Engineer: A tryptophan stands out on a helix of our target, the regulatory protein RecX from Gammaproteobacteria. The target sequence is: MTNDLVKAKQITWKLLSEREYARQELSHKLIQRGFDRITVDALLDELHVDGLQSDERFAEVYVRSYIARGHGPLRIQQALREKGVSDSIIEACFLAGNYDWFALAQALRSRKFGDIVPKDFAARAKQSRFLQYRGFSWEQIKAAFSKVD

The starting design, a 90-residue minibinder, is: DDVARFRRLVIRILDAYIEARSRSRDPSESDIEDLQKKLSKVIDRIKEEIKDDDDDDDDDYQLEALIIFLARIRRILYRIARDDDDDDDD

Folding the sequences together gives this model.
């Protein structure tokens, strides 16, 4: 129905004026508002063709936001998958961003715990658990305790 | 505040265009030009607001995001106008 499509489009253009959205996010919001799936899918296809909505741009913005908040690649990948972003887009986004996750893990450790690298097992274990919770890999965590001279 | 004010203006302009397009299959070239002029004026006003801001805060970030969104809309409108101009030969 053209009237339903008009309403759905107005809602979606308003949302996109505020920030980037994943396709799945917009789909959920429109279904929650009572639009049928045929109308929603048609609109989202139009938005993709027009370039107003892009999972690629959403992922790029989302990754930068998560890095700024101190998250590692494993947490960010999980978060993007939960938003419905495909693995191929996630992979392409990480390749294009060329993020130095080793340096980021080291910077986060220093920012949270200070520059001094602890020698005792208990302190290192505590800091490692924090970095693991933030989504860094074991190799990145290990490198975060390495001295740079 | 300024972000809310500009967002309401943008939405009013875009809603009117969406309504008009739903009643007519293709917008006229004049309608597209008028919309592009309105969007350009809004973009310029937002840029002036960012320039006058004495603080770096979330408002500047949100206003910049709005400019980027509006630039995408303008690009779409420009493509639509060009496609109409590429309609059949004489």

Analyst: That is the target's Trp13, which the binder meets with helices 1 and 3. Every structure and binding outcome here is computed, not measured.

Engineer: In binder helix 1, Ile11 rests on target Lys14 and Asp15 on target Gln10. How would I11M+D15N change engagement?

Analyst: It greatly strengthens predicted engagement and becomes the baseline. Met11 reaches target Trp13 as well as Lys14, Asn15 adds a backbone hydrogen bond with Gln10, and binder Ile18 picks up target Val6. Methionine's reach and the neutral amide may both help.

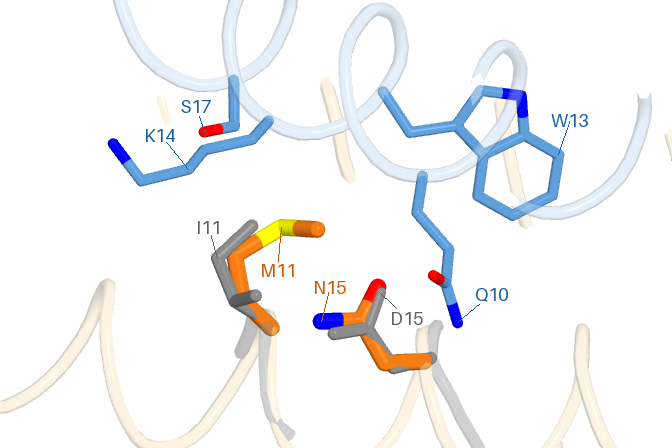
I11M+D15N near target Gln10, Trp13 and Lys14, with old side chains gray, new ones orange and target residues blue. Here and below, any dashes link polar atoms that lie close in one sampled model; the text goes by what most predictions agree on, which may be fewer bonds.

Engineer: Asn15 bonds with target Gln10, and Ile73 in helix 3 touches target Trp13 and Leu52. Could N15Q+I73L weaken the interaction?

Analyst: Yes, it likely weakens it severely. No reliable bound arrangement emerges. Both changes preserve chemistry, so length or branching may matter.

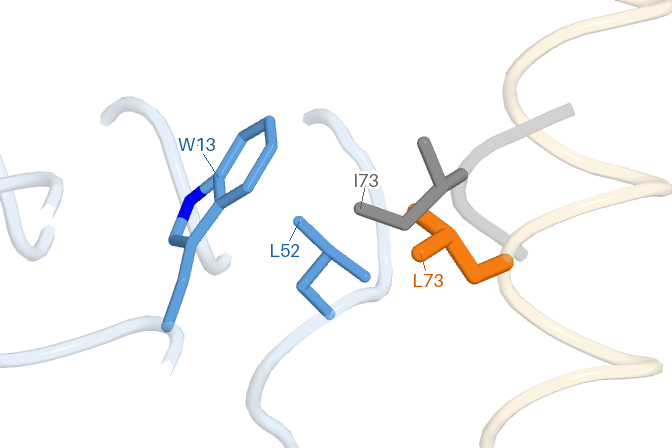
I73L beside target Trp13 and Leu52.

Engineer: Ile18 contacts target Val6, Lys9, Gln10 and Trp13, while Phe69 covers target Trp13, Leu16, Ser17 and Leu52. Any binding penalty from I18D+F69W?

Analyst: Yes, a large predicted penalty, with no dependable placement. Aspartate puts charge on a largely nonpolar patch, and tryptophan may be too bulky.

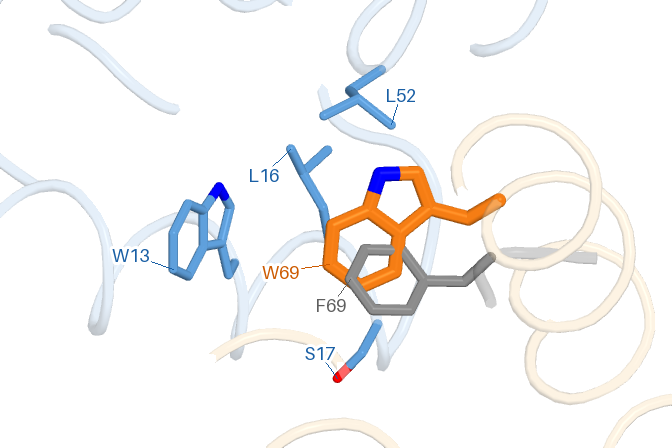
F69W among target Trp13, Leu16, Ser17 and Leu52.

Engineer: Binder Arg12 and Glu33 have no lasting contacts, unlike Ile73 on target Trp13 and Leu52. Does R12A+E33R+I73V leave binding intact?

Analyst: Yes, predicted binding is essentially untouched, and the baseline stays. Ala12 and Arg33 remain uninvolved. Val73 loses Leu52 but keeps Trp13, which apparently suffices.

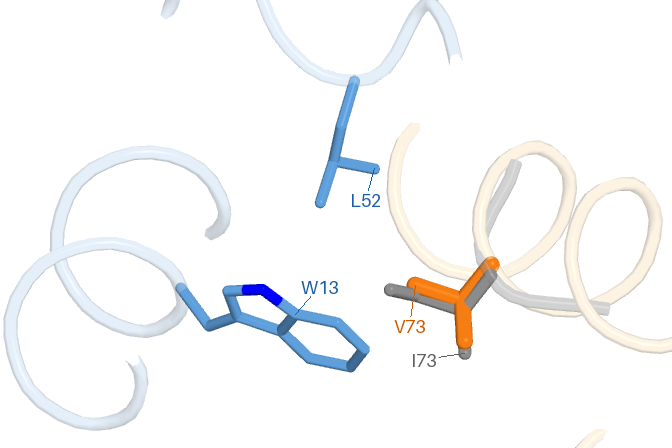
I73V with target Trp13 and Leu52.

Engineer: In helix 1, Glu19 hydrogen-bonds to target Gln10 and Ser22 touches target Met1. What would E19L+S22T do to engagement?

Analyst: It sharply weakens modelled engagement. Both new residues lean on target Val6 instead. Leucine cannot make that hydrogen bond, and the new packing seems a poor exchange.

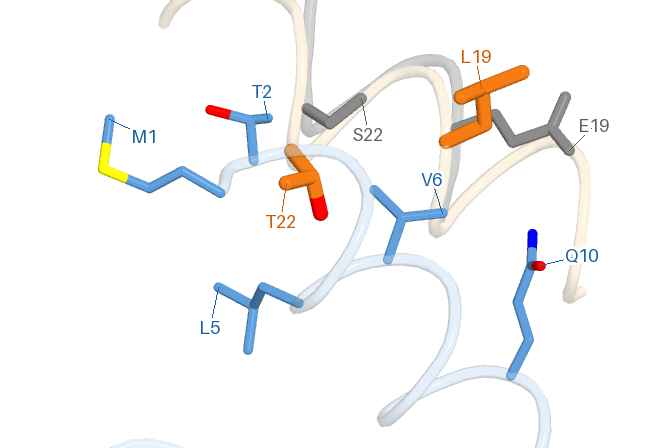
E19L+S22T near target Met1, Val6 and Gln10.

Engineer: Arg7 touches target Glu18, and Leu14 touches target Trp13. Arg72 forms a salt bridge with target Glu20 and lies against Leu52 and the like-charged Arg57. Could R7E+L14F+R72E weaken the interaction?

Analyst: Yes, the model expects a steep loss and cannot place the binder confidently. Both charge reversals would face target glutamates, so repulsion is plausible, though Phe14 may contribute.

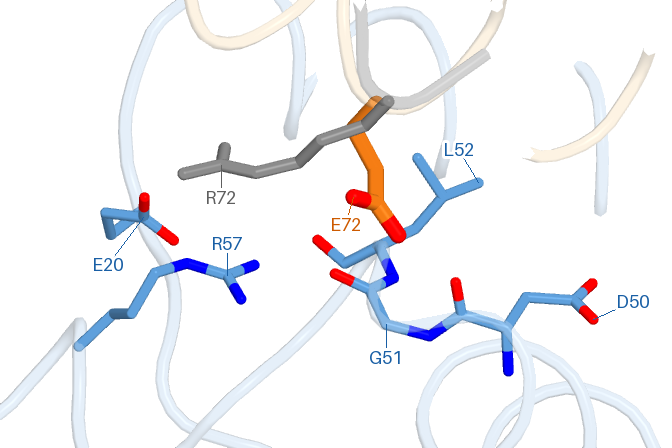
R72E overlaid on the baseline pose, near target Glu20, Leu52 and Arg57.

Engineer: Leu14 sits on target Trp13, loop residue Arg25 grazes target Met1, and Arg75 has no stable partner. Any penalty from L14Y+R25A+R75I?

Analyst: Yes, a heavy one in the prediction, with the pose unresolved. Only Leu14 had a substantial contact, so I suspect tyrosine crowds Trp13.

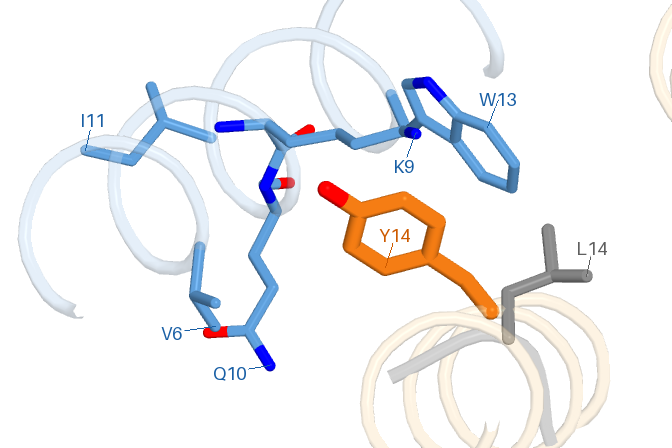
L14Y overlaid on the baseline pose, near target Gln10 and Trp13.

Engineer: Met11, Ile18 and Phe69 all border target Trp13. Does M11D+I18L+F69S leave binding intact?

Analyst: No, predicted binding is badly impaired and no convincing complex forms. Aspartate and serine probably strip away nonpolar cover, masking whatever Leu18 does.

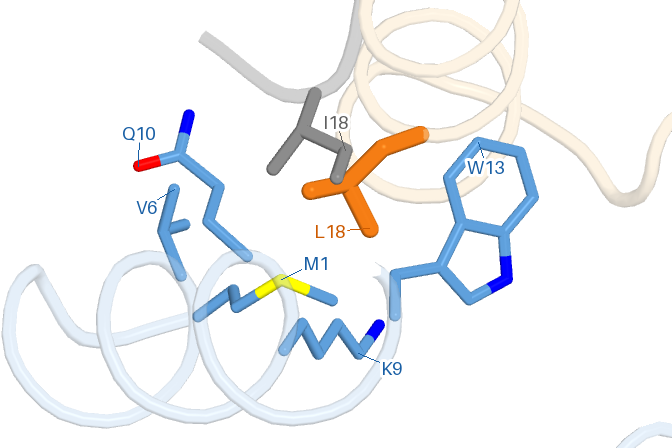
I18L among target Val6, Lys9, Gln10 and Trp13.

Engineer: Asn15 engages target Gln10, and Leu66 in helix 3 just brushes target Ser17. How would N15Y+L66K affect engagement?

Analyst: Computed engagement falls steeply, leaving the placement uncertain. Tyrosine's bulk could interfere, or lysine could unsettle the binder's own packing.

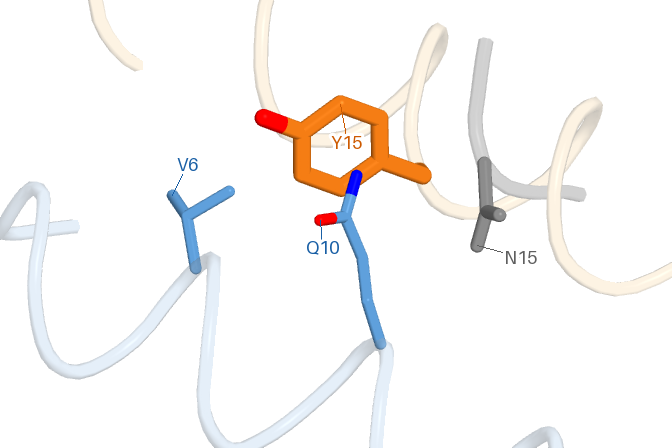
N15Y overlaid on the baseline pose, near target Val6 and Gln10.

Engineer: Asn15 meets target Gln10, and Ile18 spans target Val6 through Trp13. Could N15Y+I18N weaken the interaction?

Analyst: Yes, it likely does, clearly if less drastically. Tyr15 bonds to Gln10's backbone and touches Trp13, so tyrosine can fit here. But Asn18 retains only Trp13, and binder Ile73 loses that ring. Thinner nonpolar packing may explain the loss.

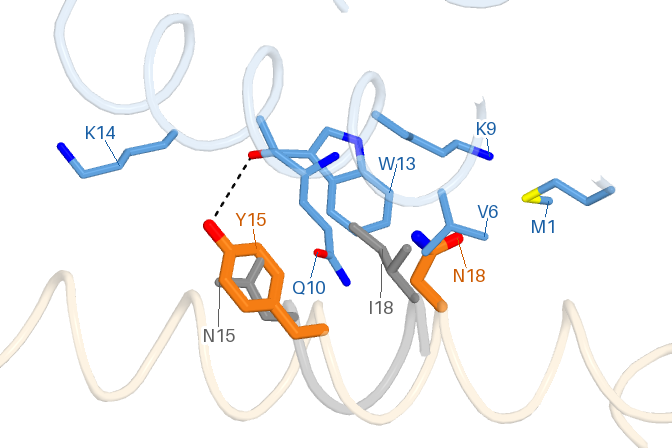
N15Y+I18N near target Val6, Lys9, Gln10 and Trp13.

Engineer: Arg25 skims target Met1, while Ile73 meets target Trp13 and Leu52. Any penalty from R25D+I73V?

Analyst: None predicted, and no bonus either, so the baseline stands. Asp25 makes no persistent contact and Val73 again keeps only Trp13. The lost contacts look dispensable.

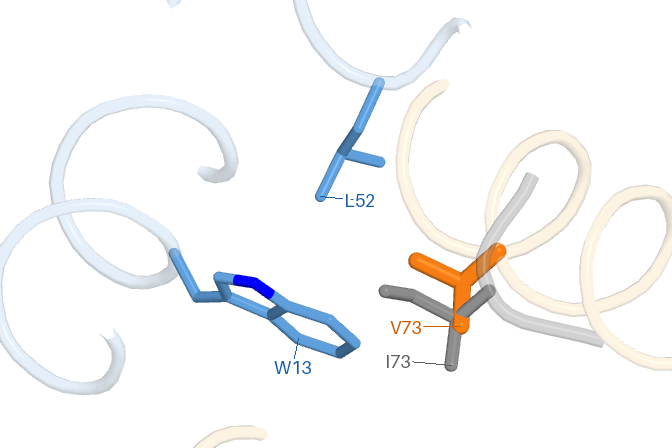
I73V next to target Trp13 and Leu52.

Engineer: In helix 3, Ile73 contacts target Trp13 and Leu52, and Arg79 forms a salt bridge with target Asp50. Does I73M+R79A leave binding intact?

Analyst: No, modelled binding suffers greatly. Met73 keeps both partners, but Ala79 loses Asp50. Binder Asn15 also loses its backbone bond, and Phe69 leaves Trp13. The missing salt bridge is a likely cause, though methionine might shift the helix.

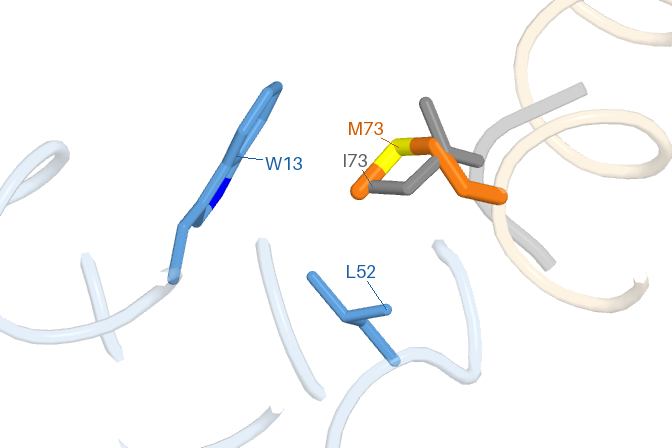
I73M against target Trp13 and Leu52.

Engineer: Leu14 lies on target Trp13, and Ile76 on target Asp50 and Leu52. How would L14G+I76M alter engagement?

Analyst: It plainly weakens predicted engagement. Met76 keeps both contacts, while Gly14 hardly reaches Trp13. Binder Val10 gains a backbone hydrogen bond with Trp13 and Arg21 pairs with target Glu46, but Arg7 leaves Glu18 and Asn15 trades its Gln10 contacts for a different hydrogen bond. Helix 1 may be resettling around the gap glycine leaves.

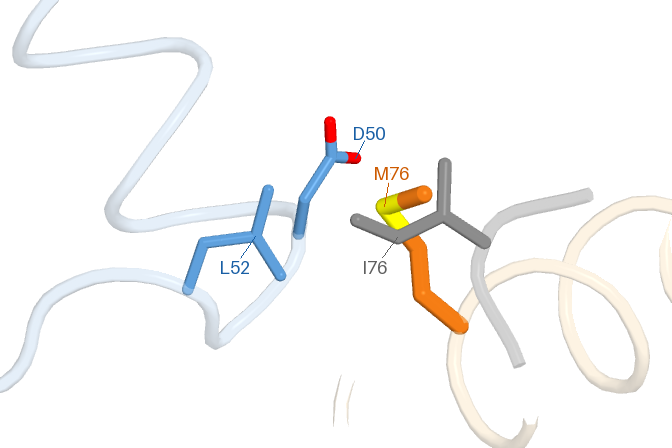
I76M beside target Asp50 and Leu52.

Engineer: Arg7, Leu14 and Arg72 meet target Glu18, Trp13 and Glu20, respectively. Could R7Y+L14F+R72D weaken the interaction?

Analyst: Yes, a major loss is expected, with no trustworthy pose. As before, an acid facing Glu20 and a ring at binder position 14 are both suspects.

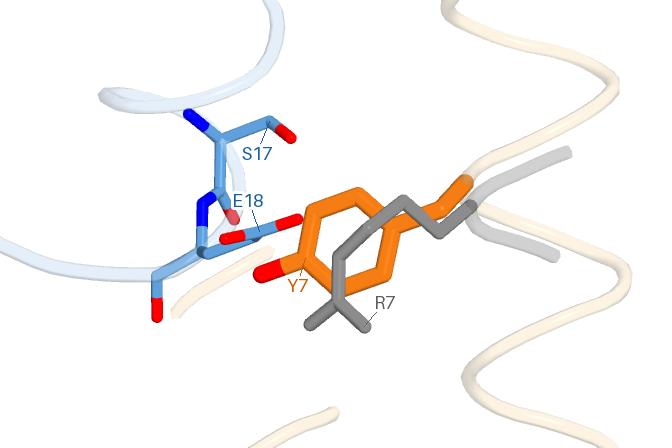
R7Y overlaid on the baseline pose, near target Ser17 and Glu18.

Engineer: Phe69 covers the patch around target Leu16, while Arg72 and Arg79 pair with target Glu20 and Asp50. Any penalty from F69M+R72Q+R79K?

Analyst: Yes, a large computed penalty, and no clear docking position. Losing the ring, neutralizing position 72 and shortening position 79 could each loosen helix 3.

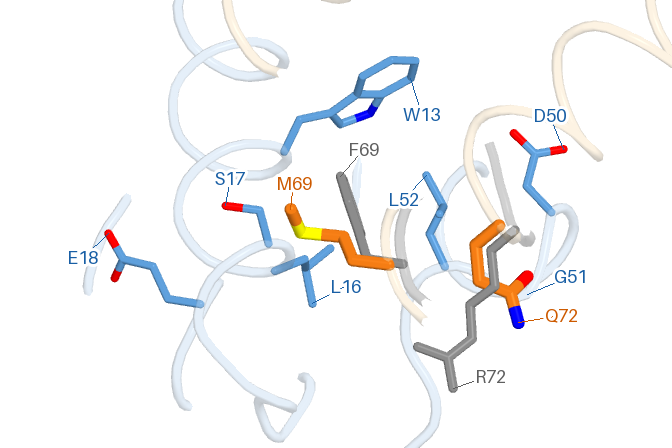
F69M+R72Q overlaid on the baseline pose, near target Trp13, Leu16 and Leu52.

Engineer: Leu14 touches target Trp13, Ser22 touches target Met1, and Arg25 only grazes Met1. Does L14W+S22D+R25I leave binding intact?

Analyst: No, predicted binding is severely impaired, without a credible pose. Every aromatic tried at position 14 accompanies this result, suggesting limited room, though none comes alone.

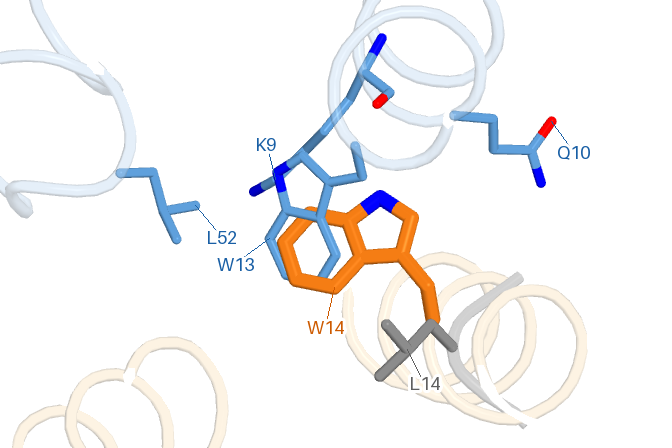
L14W overlaid on the baseline pose, near target Lys9, Gln10 and Trp13.

Engineer: Ser40 in helix 2 has no regular target contact, and Ile73 touches target Trp13 and Leu52. How would S40K+I73V change engagement?

Analyst: Predicted engagement is about unchanged, and the baseline remains. Lys40 stays uninvolved, Val73 holds Trp13 alone, and binder Ile18 slips off target Val6. Those outer contacts seem to matter little.

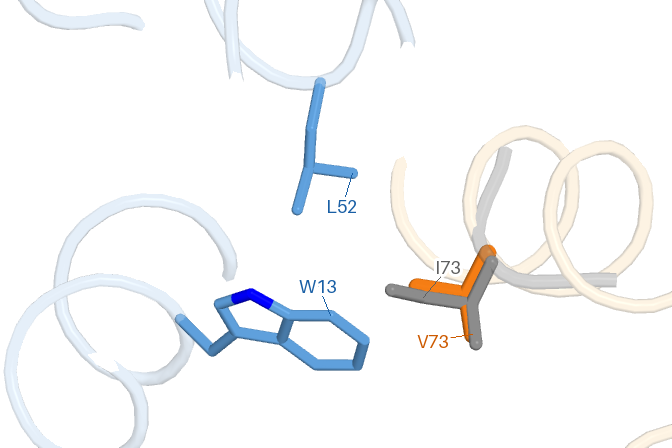
I73V near target Trp13 and Leu52.

Engineer: Asn15 bonds with target Gln10, Ser22 meets target Met1, and Leu66 brushes target Ser17. Could N15L+S22M+L66I weaken the interaction?

Analyst: Yes, it likely weakens it greatly, and the binder's position becomes doubtful. Leucine removes a polar group beside Gln10 and methionine may crowd the target's N-terminus, but the cause is unresolved.

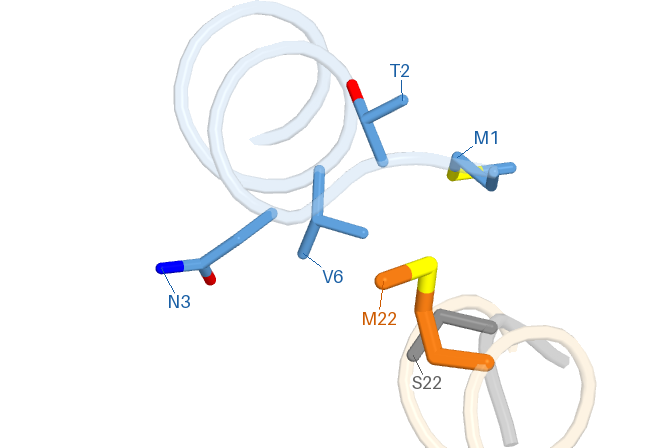
S22M overlaid on the baseline pose, near target Met1, Thr2 and Val6.

Engineer: Ser22 touches target Met1, while Arg21 in helix 1 and Glu29 in helix 2 lack steady partners. Any penalty from R21E+S22G+E29P?

Analyst: None; it's a clear predicted bonus, and the new baseline. Glu21 forms a salt bridge with target Lys9 and rests on Met1. Gly22 lightly touches Met1 and Val6, and Pro29 makes no lasting contact. The charge pairing probably helps, perhaps with glycine making room.

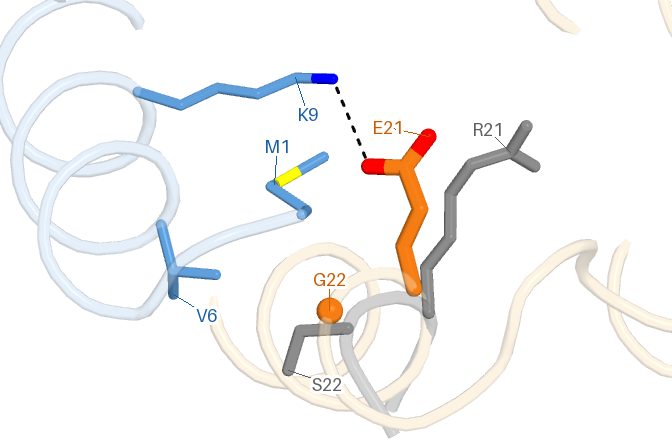
R21E+S22G near target Met1, Val6 and Lys9.

Engineer: Which design is best overall?

Analyst: That one, carrying I11M+D15N+R21E+S22G+E29P. It has a confidently modelled interface and far better predicted binding than the start: DDVARFRRLVMRILNAYIEAEGRSRDPSPSDIEDLQKKLSKVIDRIKEEIKDDDDDDDDDYQLEALIIFLARIRRILYRIARDDDDDDDD

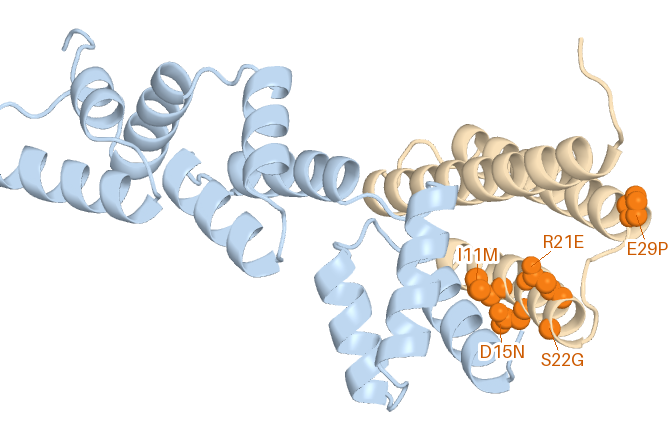
The final complex, with the target pale blue, the binder pale orange and side chains that differ from the start as orange spheres.

Engineer: What does this target want from a binder?

Analyst: The predictions favor nonpolar side chains around target Trp13, supplied by binder Met11, Leu14, Ile18, Phe69 and isoleucine or valine at 73, with Ile76 on target Leu52. Around these they favor polar partners: Asn15 and Glu19 for target Gln10, Glu21 for Lys9, Arg7 for Ser17 and Glu18, Arg72 for Glu20, and Arg79 for Asp50, whose backbone it hydrogen-bonds to in the final model.

They disfavor aromatics or glycine at binder position 14, polar residues at 18, replacing Phe69, enlarging position 22, and acids facing the target's glutamates. Because the changes come in groups, each of those preferences is an inference.